# Reading a nanobody interface on a GLPGLI family protein

The target is a GLPGLI family protein from Aquimarina, and the sequence shown may be only one domain of it: MKHYKILLLLCLSFLSTSFNSSHPIKLTSSLIEHNAKTNTFVMECRLFIDDFTFSINDTFTKNINLSNLSKTDIKGIESYFARYYKVSINDEYFPFKYKSSEVMEKQNVISIKFYRDIPKIEEGDQICIENTLFFEEFGFLQSNRITLRLPPFIEENYFDITSFDEPISLNL
The binder is a nanobody, and this is its starting sequence: QVQLVESGGGLVQPGRSLRLSCAASGYDLGRKENAWYRQAPGKQRELVASITRDGIISYADSVKGRFTISRDNGKNTVYLQMNSLKPEDTAVYYCNVGAKTYWGQGTQVTVSS

Residues are numbered sequentially along each chain as shown. All structures here are models, and every gain, loss or absence of change in binding is a computed estimate, not a measurement.

The site on the target mixes greasy and charged surface. F54, F135, F138, F140, L141 and F164 offer hydrophobic contact, while D58, E136 and E137 form an acidic patch, with the basic K26 nearby. In the starting model, the nanobody's CDR1 met the acidic patch with R31 and K32. CDR2 lay over F138, F140 and L141 and placed D54 opposite K26. CDR3 reached F135 and E136. Each mutant below is compared with the parent sequence, meaning the best design up to that point.

## CDR2 over K26, F138 and L141

The first mutant was Y27H/T52R/D54I, and its predicted affinity was lower than the parent's. In the parent sequence, Y27 hydrogen-bonded to the target's D58, T52 touched F138 and L141, and D54 formed a salt bridge with K26. The mutant's pose was too uncertain to read new contacts. Still, isoleucine cannot pair with K26, and T52R added positive charge in the same area, which may have contributed. The parent sequence stayed.

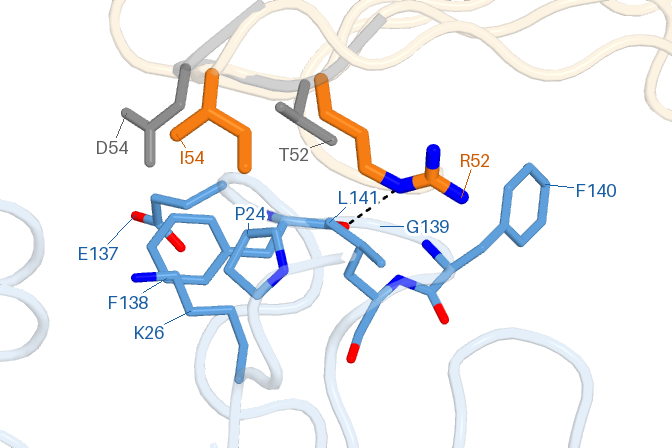
The T52R and D54I replacements near target residues K26, F138 and L141, with the old side chains in gray, the new ones in orange and the target in blue. Dashes in these pictures mark polar contacts in a single prediction; the description keeps to bonds found in a majority of the models.

Next came S50T/T52F, two CDR2 replacements facing the same greasy stretch. This pair was expected to reduce affinity. S50 had rested on F140, and T52 on F138 and L141. Phenylalanine is hydrophobic and might seem suited to such neighbors, but it is much larger than threonine, so crowding is a possible cause. The model gave no dependable placement to test that idea, and the parent sequence was kept.

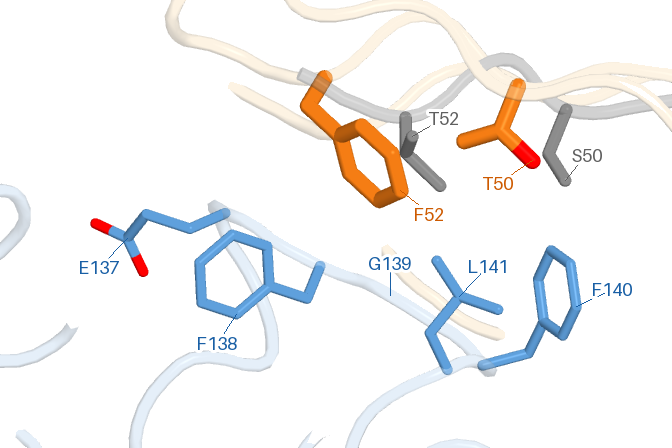
The S50T and T52F replacements beside target residues F138, F140 and L141.

## CDR1 at the acidic patch

The mutant R31N/K32N changed two neighboring basic residues in CDR1, and the modelled interaction got weaker. R31 had paired with D58 and used its side chain to hydrogen-bond to the backbone of F54, while K32 had formed salt bridges with D58, E136 and E137. Asparagine is polar but uncharged, so the likely cost was the loss of charge pairing with an acidic surface. The two positions changed together, so their shares cannot be separated. Neither replacement was carried forward.

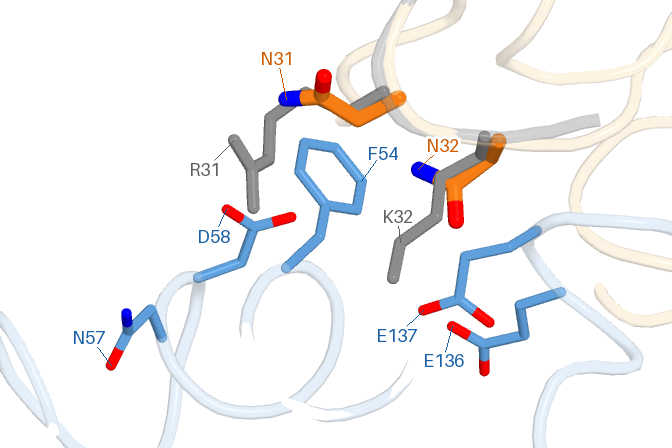
The R31N and K32N replacements facing target residues D58, E136 and E137.

## Position 53, between F54 and F138

R53H was a single replacement in CDR2, and it was predicted to improve binding by a large margin. R53 had touched F54 and F138 but sat near K26, another positive charge. H53 kept both contacts, added one with E137, and preserved the backbone-to-backbone hydrogen bond with that residue. Histidine is smaller and usually mostly neutral, so relief of the repulsion from K26 is a reasonable inference. R53H became part of the parent sequence.

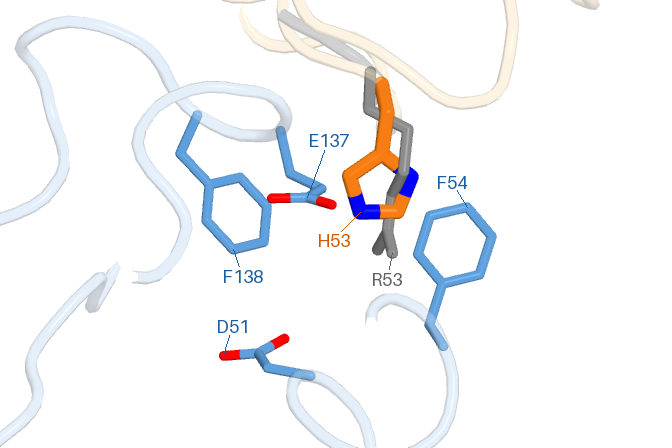
The R53H replacement among target residues F54, E137 and F138.

## Position 33, from E136 to F140

L29I/E33Y altered CDR1 at two places, and its predicted affinity was higher than that of the new parent sequence. Residue 29 had no steady contact with the target before or after. At 33, the backbone hydrogen bond with E136 survived, as did contacts with F138 and G139, and tyrosine also reached F140. Replacing an acid near E136 with an aromatic side chain plausibly suited this surface better. In CDR3, K100 also gained contact with S163 and a side-chain hydrogen bond to the backbone of D165. The pair was not split, so the credit remains shared, and both replacements were carried forward.

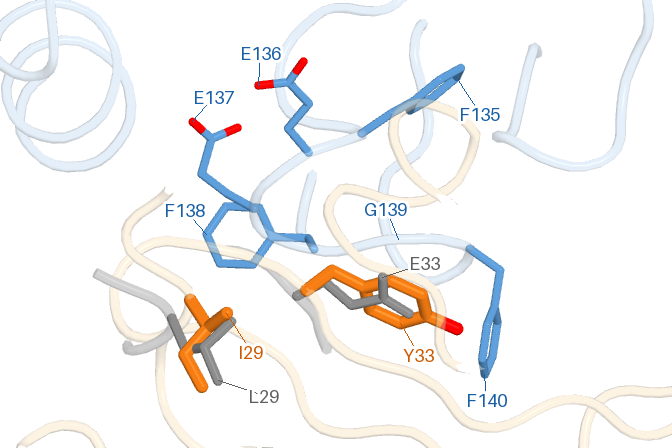
The L29I and E33Y replacements, with target residues E136, F138, G139 and F140.

The mutant S50D/D54Y returned to CDR2, and it was expected to reduce affinity strongly. S50 now made only slight contact with F140, whereas D54 held its salt bridge with K26 and also touched F138. D54Y removed the negative charge opposite K26, and S50D placed a charge near a greasy residue; either could have hurt. The modelled pose was too unsure to say more, and the parent sequence was unchanged.

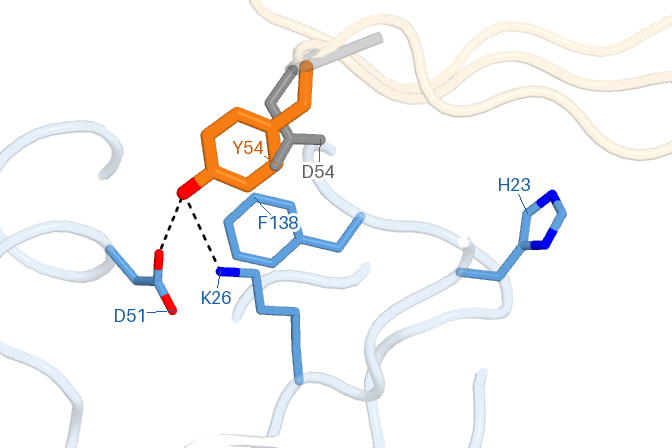
The D54Y replacement near target residues K26 and F138.

## Where CDR1 and CDR3 approach E136

Y27H/G98H put a histidine in each of two loops, and the modelled interaction got much weaker. Y27 had only grazed E136, and H27 made no steady contact. H98 did gain a hydrogen bond to E136, but T101 lost its own bond to that residue, and K100 lost its bond to the backbone of D165. A bulkier side chain at 98 may have disturbed the rest of CDR3. Both replacements were dropped.

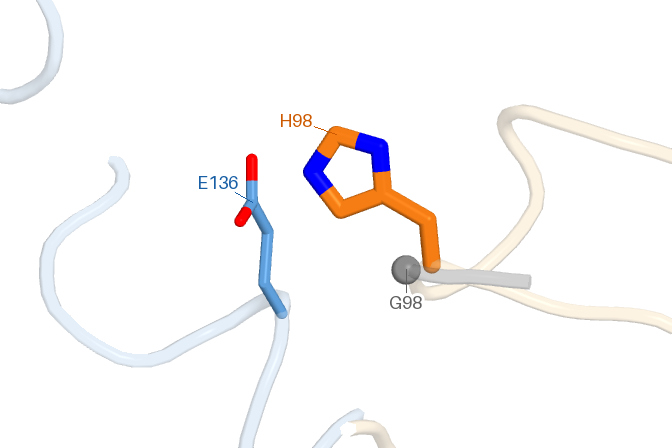
The G98H replacement beside target residue E136.

In Y27W/R31I, both replacements were in CDR1, and binding was predicted to be severely impaired. W27 found no steady contact. I31 still touched F54, but the salt bridge with D58 and the hydrogen bond to the backbone of F54 were gone, and K32 lost its pairing with D58 too. Isoleucine offers no charge for an acidic partner, the simplest explanation here. The parent sequence kept Y27 and R31.

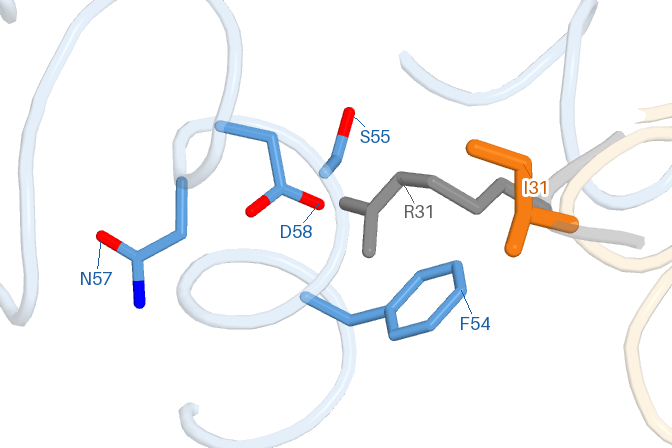
The R31I replacement near target residues F54 and D58.

I56L/G98N joined a conservative CDR2 replacement to a polar one in CDR3, and its predicted affinity was far lower. L56 kept the contact with L141 that I56 had made. N98 formed a hydrogen bond to E136, yet T101 lost its own, and K100 again let go of the backbone of D165. As with H98, added bulk at 98 may have upset the neighboring contacts, though the pair leaves this unproven. Neither replacement was retained.

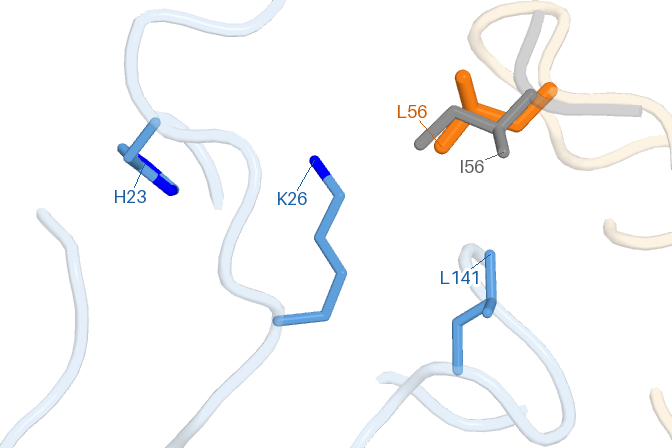
The I56L replacement near target residue L141.

## CDR2 and CDR1 around F54 and F138

H53Y/I56L was the next mutant, and it was expected to reduce affinity by a wide margin. Y53 kept every contact of H53, including the backbone hydrogen bond with E137, and gained a hydrogen bond to D51. L56 still touched L141. The only recorded loss was D54's contact with F138, so the contacts do not account for such a large drop. The parent sequence remained in place.

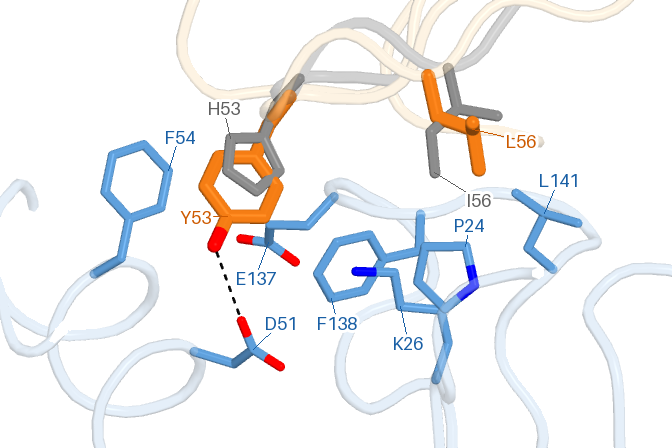
The H53Y and I56L replacements near target residues D51, F54, F138 and L141.

Y33V/H53Y tested tyrosine at 53 again, this time with valine at 33, and it was predicted to impair binding. Y53 held its contacts with F54, E137 and F138. V33 kept the backbone hydrogen bond with E136 but no longer reached F140, and K100 lost its contacts with S163 and D165. Valine's smaller, non-aromatic side chain may explain the lost reach. The parent sequence again stood.

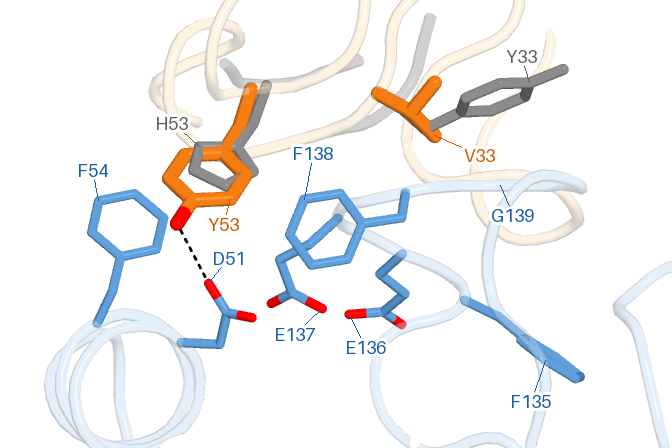
The Y33V and H53Y replacements with target residues F54, E136, E137 and F138.

## CDR3 and the F140 contact

G98L/T101K changed two CDR3 positions, and the modelled interaction became much weaker. L98 gained contact with E136, a poor match for a greasy side chain. K101 lost the hydrogen bond that T101 had made to E136 and came close to the target's R83, so repulsion between like charges is a plausible cost. The mutant was set aside.

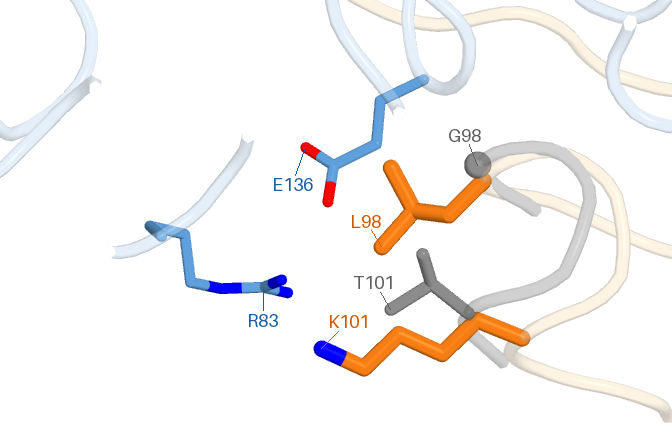
The G98L and T101K replacements near target residues R83 and E136.

S58F/K100R/T101S combined one CDR2 replacement with two in CDR3, and predicted affinity was higher. F58 stayed against F140, as S58 had, but with a larger aromatic surface. R100 formed a salt bridge with E130, touched F135, and hydrogen-bonded through its side chain to the backbones of S163 and D165. S101 retained the hydrogen bond to E136. The added charge pairing at E130 probably helped, although the three replacements cannot be ranked. All three entered the parent sequence.

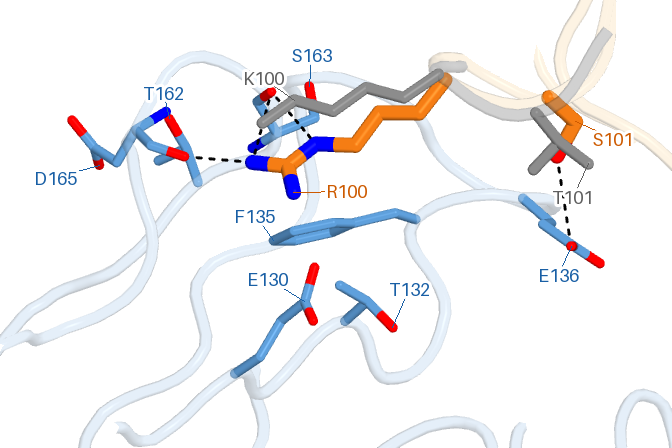
The K100R and T101S replacements near target residues E130, F135, E136, S163 and D165.

R31K/Y33W/G98I touched both CDR1 and CDR3, and it was expected to reduce affinity greatly. K31 kept the salt bridge with D58 but lost the hydrogen bond to the backbone of F54. W33 preserved Y33's contacts. I98 rested on E136, while R100 lost E130 and F135, and S101 lost its bond to E136. The lost polar contacts fit the drop, but no single replacement can be blamed. The parent sequence was kept.

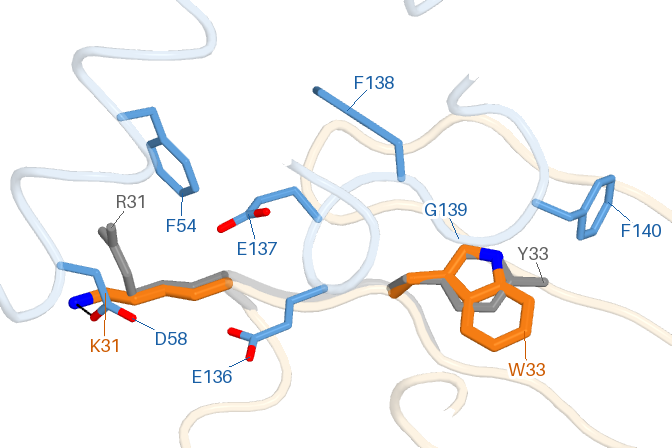
The R31K and Y33W replacements near target residues F54, D58, E136 and F140.

F58I was tested alone, and it was predicted to impair binding severely. I58 still touched F140 and even added L141, so the number of neighbors does not explain the result. The loss of an aromatic ring beside F140 might. F58 stayed.

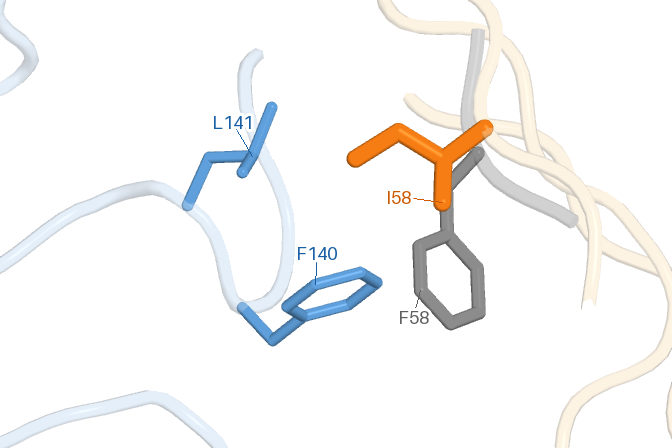
The F58I replacement beside target residues F140 and L141.

## What this target wants from a binder

The best design overall was the S58F/K100R/T101S mutant, which also carried L29I, E33Y and R53H. Its predicted affinity was far higher than that of the starting nanobody.

Final binder sequence: QVQLVESGGGLVQPGRSLRLSCAASGYDIGRKYNAWYRQAPGKQRELVASITHDGIIFYADSVKGRFTISRDNGKNTVYLQMNSLKPEDTAVYYCNVGARSYWGQGTQVTVSS

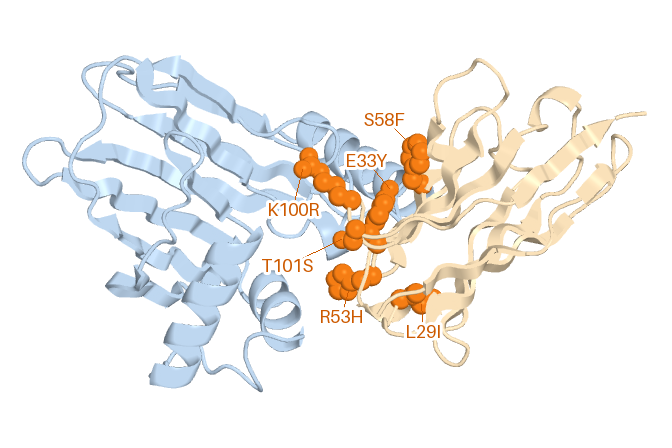
The whole modelled complex, with the target in pale blue, the binder in pale orange and the side chains that differ from the start as orange spheres.

The predictions favor basic side chains in CDR1 against the acidic patch. Arginine at 31 served D58 and the backbone of F54 together, and asparagine, isoleucine and lysine there all appeared in weaker mutants. K32 belongs to the same patch, though it was changed only alongside R31. At 33, tyrosine did well between E136 and F140, while valine and tryptophan appeared only in losing combinations.

In CDR2, the clearest lessons come from single replacements: histidine over arginine at 53, near K26, and phenylalanine over isoleucine at 58, against F140. Tyrosine at 53 never helped, but it was always paired with another change. An acid at 54 suits K26, and the modest T52 is best left alone, since larger residues there came only in weaker mutants.

In CDR3, the predictions favor arginine at 100, near E130, and a small hydroxyl side chain at 101, bonded to E136. Lysine at 101 is best avoided. Glycine at 98 also looks worth keeping: histidine, asparagine, leucine and isoleucine all came with large predicted losses, though never on their own. The broader caution is that a new contact is not enough if it costs the charge pairs and hydrogen bonds around it.